The target was Cupin from Natrialba.

Target sequence: MSYRKVNYEEVDQVSSAMHVLSDPLETEQVGVTVARCDPDWKSKPHDHTDNDHEEVYVLIEGEATVVVDDDPVAMEAGDALWIPPESTRQIRNGDTESAFVLVSAPSLRDDDGDGNGDSDGDGNGSGNGDWLLSGFAG

Starting nanobody (VHH) binder, numbered sequentially along the chain: EVQLQASGGGLVQAGGSLRLSCAASRSISSFWEMGWYRQAPGKQRELVASIFSDGSTAYPDSVKGRFAISRDNAENTVYLQMNSLKPEDTAVYYCNTLDTLFRPFWGQGTQVTVSS

Predicted starting complex, target first:
Amino acid sequence: MSYRKVNYEEVDQVSSAMHVLSDPLETEQVGVTVARCDPDWKSKPHDHTDNDHEEVYVLIEGEATVVVDDDPVAMEAGDALWIPPESTRQIRNGDTESAFVLVSAPSLRDDDGDGNGDSDGDGNGSGNGDWLLSGFAG
Amino acid sequence: EVQLQASGGGLVQAGGSLRLSCAASRSISSFWEMGWYRQAPGKQRELVASIFSDGSTAYPDSVKGRFAISRDNAENTVYLQMNSLKPEDTAVYYCNTLDTLFRPFWGQGTQVTVSS
Repeated sequence: MSYRKVNYEEVDQVSSAMHVLSDPLETEQVGVTVARCDPDWKSKPHDHTDNDHEEVYVLIEGEATVVVDDDPVAMEAGDALWIPPESTRQIRNGDTESAFVLVSAPSLRDDDGDGNGDSDGDGNGSGNGDWLLSGFAG
Repeated sequence: EVQLQASGGGLVQAGGSLRLSCAASRSISSFWEMGWYRQAPGKQRELVASIFSDGSTAYPDSVKGRFAISRDNAENTVYLQMNSLKPEDTAVYYCNTLDTLFRPFWGQGTQVTVSS
């Protein structure tokens, strides 16, 4: 196998804005999502403590706010925002369309572990056992 | 998995109104986002309305001011009120949860046909 190519517009959405590319690309360590956000759209507030992934949100069109741990961060096209797995994040789009590329990967850890992410003890008590996709960037 | 069934479509003249219903197989109160999509022949499915758990809504410019989404958690139902209908609104309409953690099931939609 040499490579895989997809166009995000041909990938079914998993939310109103998000086109998850990891599945059709069959990536093993990197999550990539394209989000096209309608006016007034907002994503579900959530964290990634379940898989311990770090993320980068890159705004490529328009303007938006990303709320990280209740701290609103203004974004304009070209801005990139790194978000650690423990932080709650939410995209809050403004009154015009915007677009993001969302990238995730397992966070690097010190060498005291087995090299895998681990549960931080919050378990699956979030009330929905299938509500975080493996490898989901977002 | 949640199953969602859209209904209430039909034939209507331009300028008319229709109200679509979406019945869910489980409680909708836990979903962050519920939405309506439409797909015309030969075109991609597009979102036309979202409602969030706090009751706020979002619409693309093409329908803003004409369409209104609402939900009734007690009846496990989401509605789409469509007013001032135009021939370009002709499509099969679908509803779904827009929570990023639920894999959507795209069942049978409901046909809306707007005649000139």

All structures and changes in binding reported here were computed, not measured.

## Trial 1: W32S

Binder W32, in CDR1, lay against target residues K42 to P45 and hydrogen-bonded to the K42 backbone. Next to the starting design, the W32S variant was predicted to bind far worse. It could not be placed reliably on the target, probably because serine cannot replace the broad indole surface.

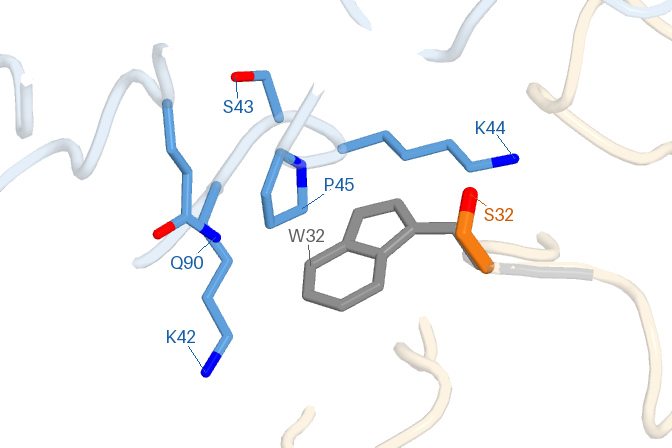
W32S beside target K42, S43, K44 and P45, with the old side chain gray, the new one orange and target residues blue. These views use one predicted model apiece and draw its polar contacts as dashes; the description keeps to bonds found in a majority of the models.

## Trial 2: D99E

Binder D99, in CDR3, formed a salt bridge with target K44. In terms of predicted binding, D99E was an improvement and became the running best. The bridge remained, while binder A58 gained contact with target W41 and binder P60 with target D38. The extra methylene may have let the charges pair with the binder better seated.

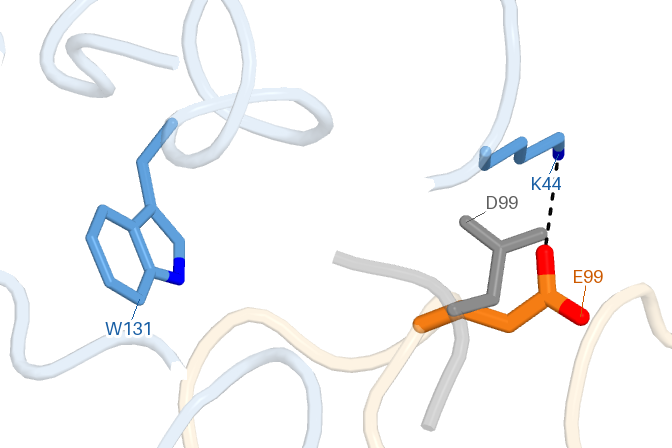
D99E with target K44 and W131.

## Trial 3: L98N and E99Q

In CDR3, L98 rested on target Q13, V14 and S15, and E99 paired with target K44. The L98N/E99Q variant was expected to bind far worse than the running best. No dependable binding arrangement emerged. Losing either the hydrophobic side chain or the charge could have been responsible.

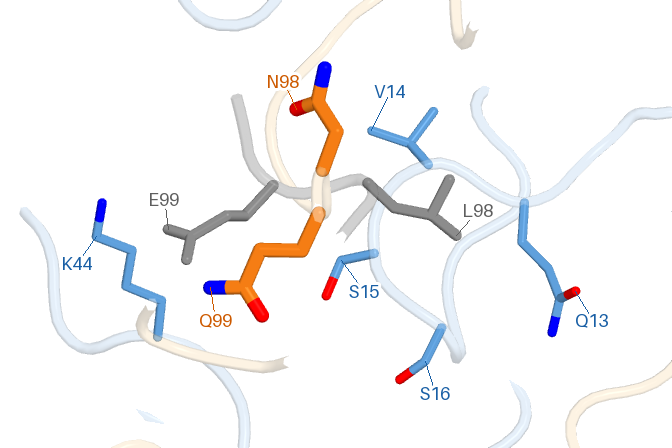
L98N and E99Q with target Q13 to S16 and K44.

## Trial 4: A58S and L101V

A58, in CDR2, sat against target D40 and W41, while L101, in CDR3, grazed target V14. The A58S/L101V form gripped the target more tightly in the model, and both mutations were carried forward. S58 kept the alanine's contacts and added hydrogen bonds to the backbone of target P39 and W41, whereas V101 still only grazed V14. The hydroxyl offered the likelier explanation, though neither mutation was tested alone.

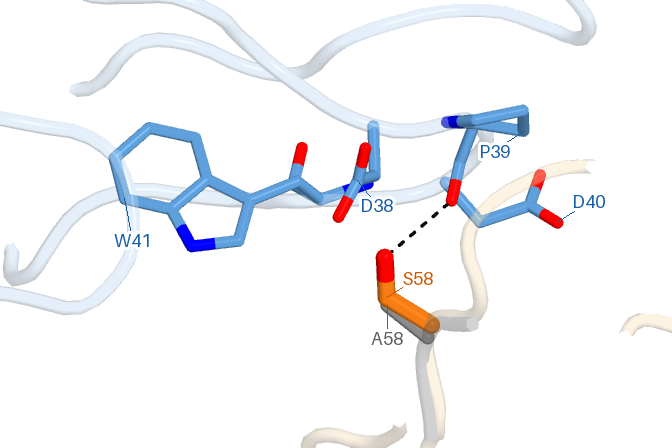
A58S with target D38, P39, D40 and W41.

## Trial 5: P104S

P104, in CDR3, only brushed target Q13. Next to the running best, the P104S variant was predicted to bind far worse. The binder took a different pose, with S104 against target V20. Proline restricts the backbone, so it may have mattered mainly by shaping CDR3.

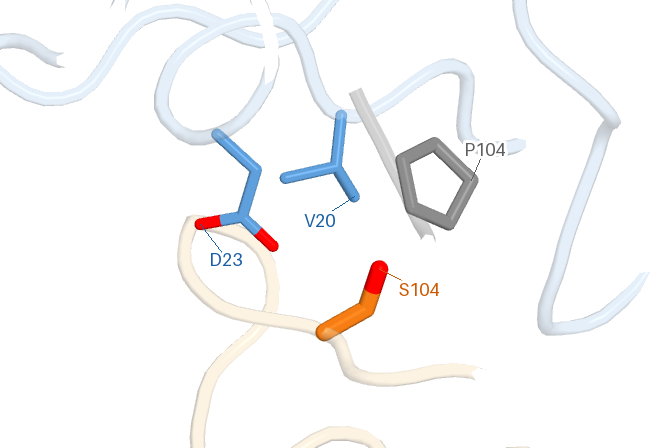
P104S with target V20 and D23.

## Trial 6: T100D and V101L

In CDR3, T100 lightly touched target D130 and W131, and V101 grazed target V14. For predicted binding, T100D with V101L was a step backward. D100 found no stable partner, and L101 met target H46 and F136 in a shifted pose that lost the salt bridge from binder D54 to target K42. An aspartate near target D130 may have been repelled, but the two effects were not separated.

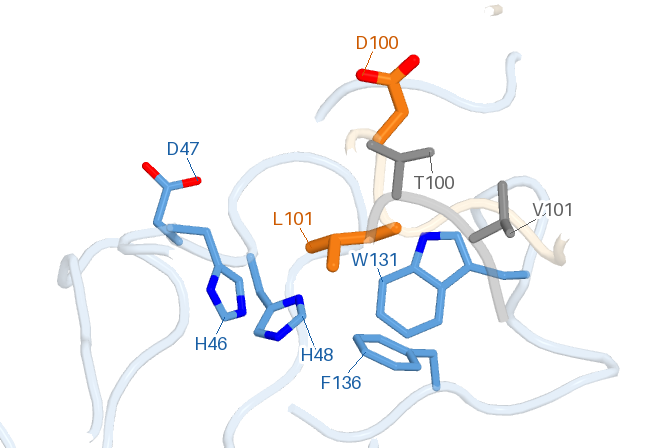
T100D and V101L with target H46, D47, H48, W131 and F136.

## Trial 7: S58T and L98S

Binder S58 hydrogen-bonded to the backbone of target P39 and W41, and binder L98 rested on target S15. The S58T/L98S variant was expected to bind far worse. The pose moved, T58 only skimmed target S16 and D38, and S98 had no lasting contact. Threonine's methyl may have crowded a tight site, while serine left less surface at position 98.

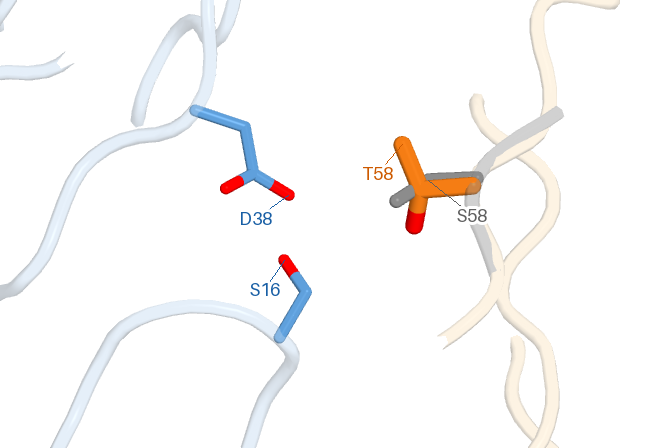
S58T with target S16 and D38.

## Trial 8: S56G and S58T

In CDR2, S56 hydrogen-bonded to target K42, and S58 to the backbone of target P39 and W41. The S56G/S58T form had a far weaker predicted grip. G56 made no consistent contact, T58 again lacked the backbone bonds, and binder K64 lost its salt bridge to target D40. Both threonine variants suggested that a hydroxyl alone was insufficient at 58, although each carried another mutation.

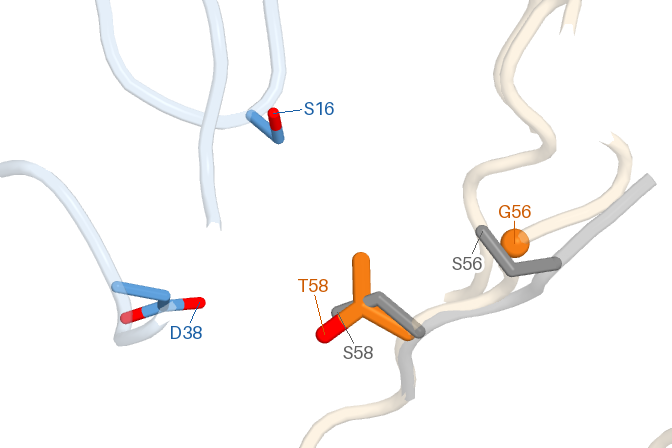
S56G and S58T with target S16 and D38.

## Trial 9: E99L

Binder E99 held the salt bridge to target K44. Next to the running best, the E99L variant was predicted to bind far worse. The binder shifted and L99 had no steady partner. Leucine cannot pair with a lysine's charge, so this single mutation pointed to a need for an acid here.

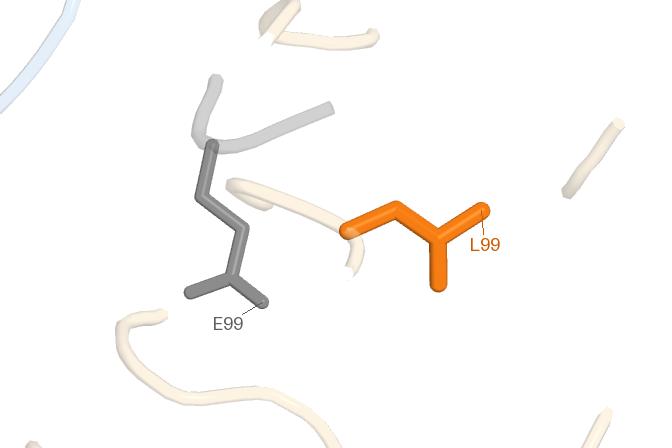
E99L, with no target residue near enough to draw.

## Trial 10: L98W and V101W

Binder L98 lay on target S15, and binder V101 brushed target V14. In computed binding, L98W with V101W was a step backward. W98 lay against target V14, S15 and F136 and hydrogen-bonded to the V14 backbone, while W101 reached target H46, H48, N51 and F136. However, the pose shifted, breaking the bond from binder E33 to target W41 and the contacts of binder F52 and D54 with target K42. The large rings apparently gained surface at the expense of more valuable interactions.

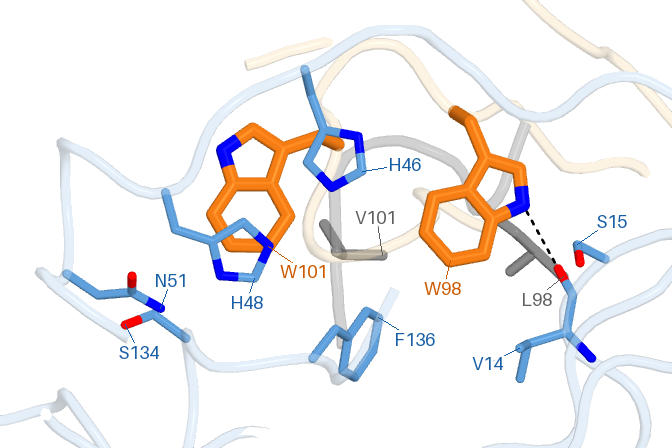
L98W and V101W with target V14, S15, H46, H48, N51 and F136.

## Trial 11: S58H and E99M

Binder S58 bonded to the backbone of target P39 and W41, and binder E99 paired with target K44. The S58H/E99M variant was expected to bind far worse. The model settled on no reliable pose, plausibly because two separate polar anchors were removed together.

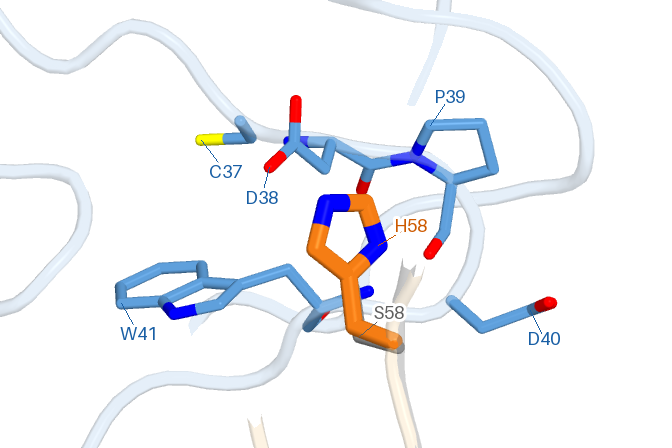
S58H with target C37 to W41.

## Trial 12: Y59F

Y59, in CDR2, made glancing contact with target D38 and P39. The Y59F form gripped the target about as tightly in the model, and the running best was kept. F59 made the same light contacts, suggesting that the tyrosine hydroxyl contributed little.

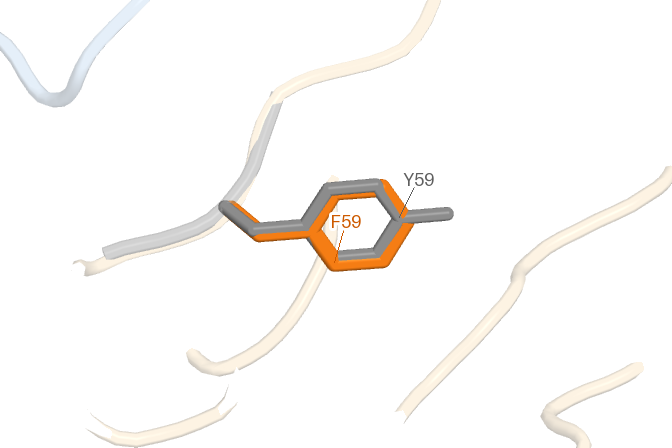
Y59F, with no target residue near enough to draw.

## Trial 13: S58H

Binder S58 nestled against target D40 and W41, bonding to the P39 and W41 backbone. Next to the running best, the S58H variant was predicted to bind worse. H58 instead touched target S16 and hydrogen-bonded to target D38, in a shifted pose where binder F52 and D54 let go of target K42. The ring was probably too large for serine's site. The milder loss than in trial 11 implied that E99M had added damage there.

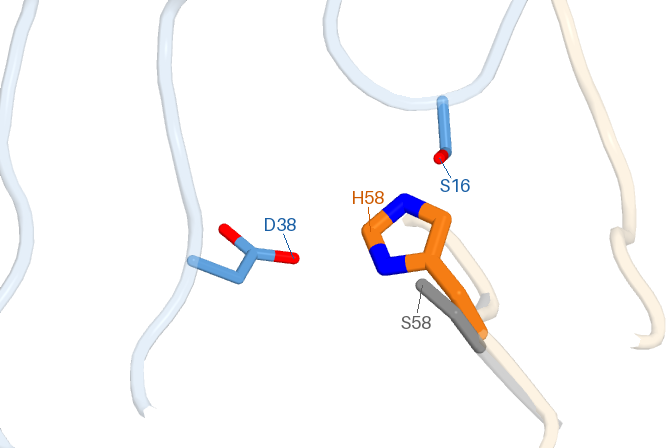
S58H with target S16 and D38.

## Trial 14: W32D and F102T

Binder W32 covered target K42 to P45, and F102, in CDR3, leaned on target L133. In terms of predicted binding, W32D with F102T was a large step backward. No trustworthy placement was found. Both mutations traded aromatic surface for small polar groups, and trial 1 suggested that losing W32 could suffice.

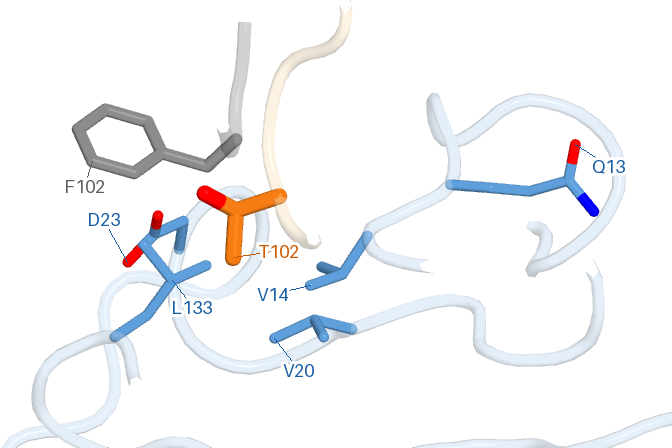
F102T with target Q13, V14, V20, D23 and L133.

## Trial 15: E33K

E33, in CDR1, hydrogen-bonded to target S16 and W41. The E33K variant was expected to bind far worse, and its position on the target was uncertain. Lysine cannot accept hydrogen bonds as a carboxylate does, and its positive charge may have been unwelcome near target K42.

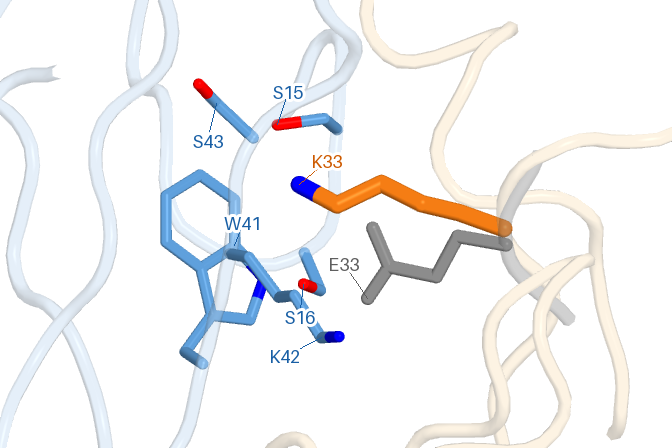
E33K with target S15, S16, W41, K42 and S43.

## Trial 16: Y59F and L98M

Binder Y59 skimmed target D38 and P39, and binder L98 sat on target S15. The Y59F/L98M form gripped far less tightly in the model. In a shifted pose, F59 lost steady contact, M98 only brushed target V14 and S15, and binder F52 and D54 left target K42. Since Y59F alone was neutral, L98M was the likelier cause, perhaps because flexible methionine did not reproduce leucine's branched shape.

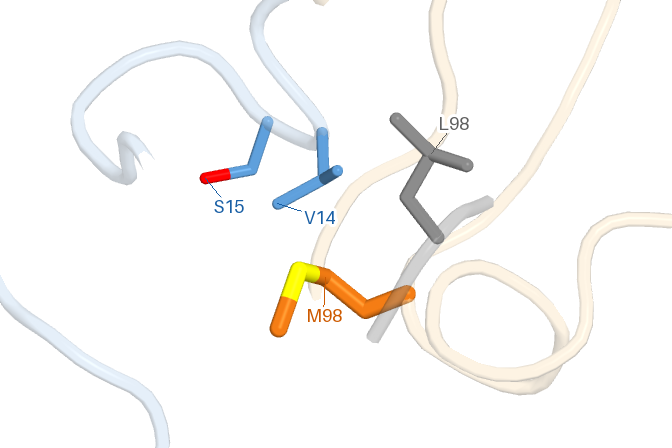
L98M with target V14 and S15.

## Trial 17: S50G and L98V

S50, in CDR2, lightly touched target S16 and W41, and binder L98 rested on target S15. Next to the running best, the S50G/L98V variant was predicted to bind worse. G50 had no stable contact, but V98 met target S15 and S16, and binder F102 gained target W131. These contacts did not clearly explain the loss.

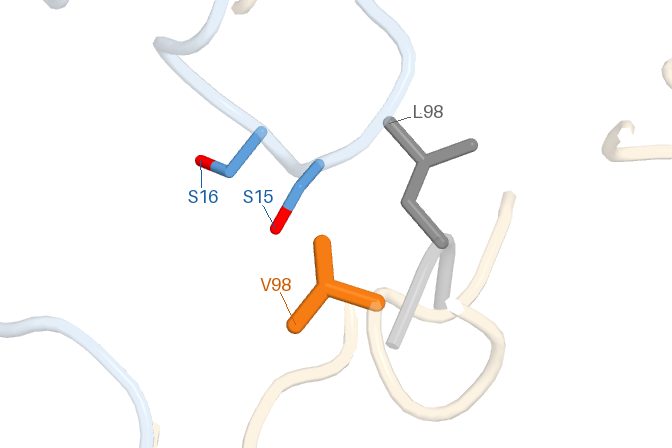
L98V with target S15 and S16.

## Trial 18: W32R and D54E

Binder W32 spanned target K42 to P45, and D54, in CDR2, formed a salt bridge with target K42. For predicted binding, W32R with D54E was a large step backward. No convincing pose remained. Arginine probably suited the lysine-flanked patch poorly and lacked the indole's broad face. The effect of D54E could not be separated out.

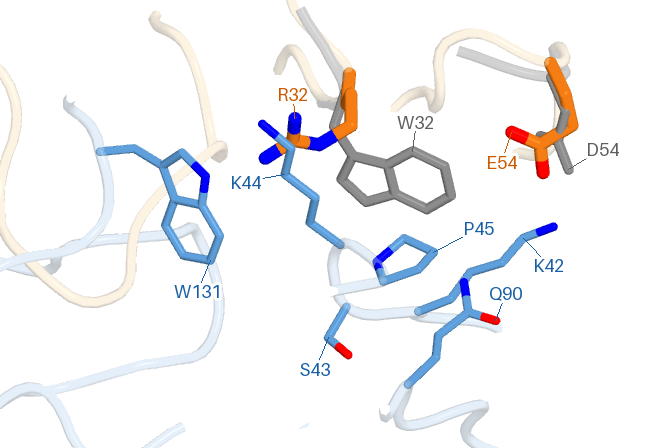
W32R and D54E with target K42 to P45, Q90 and W131.

## Overall best and target preferences

The best design came from trial 4 and carried A58S, D99E and L101V. It was predicted to bind far better than the start, with moderate confidence in the modelled interface.

Final sequence: EVQLQASGGGLVQAGGSLRLSCAASRSISSFWEMGWYRQAPGKQRELVASIFSDGSTSYPDSVKGRFAISRDNAENTVYLQMNSLKPEDTAVYYCNTLETVFRPFWGQGTQVTVSS

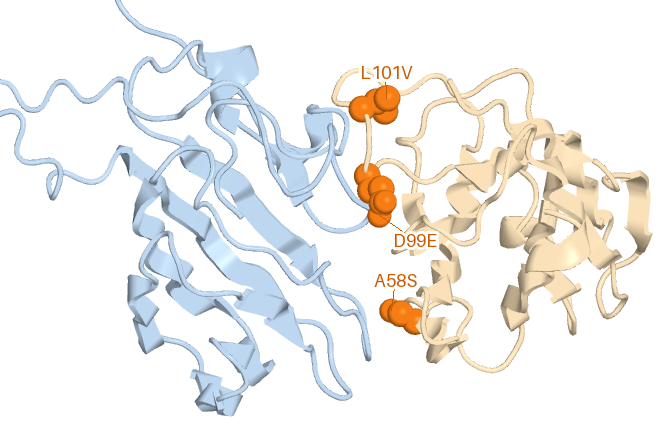
The final complex, with the target pale blue, the binder pale orange and side chains that differ from the start as orange spheres.

The predictions favored a binder built around target residues P39 to P45. That meant tryptophan at binder position 32 to cover this stretch, glutamate at 33 to bond with target S16 and W41, and an acid at 99 for target K44, with glutamate preferred to aspartate. At 58 they favored a small serine that could reach the target backbone. Binder F52, D54 and S56 surrounded target K42, though none was tested alone.

In CDR3, the predictions favored keeping leucine at 98 against target S15 and proline at 104. The roles of V101 and F102 were not isolated, and position 59 accepted tyrosine or phenylalanine. They argued against removing the charge at 99, reversing it at 33, putting anything larger than serine at 58, or adding CDR3 bulk that drew the binder away from target W41 and K42.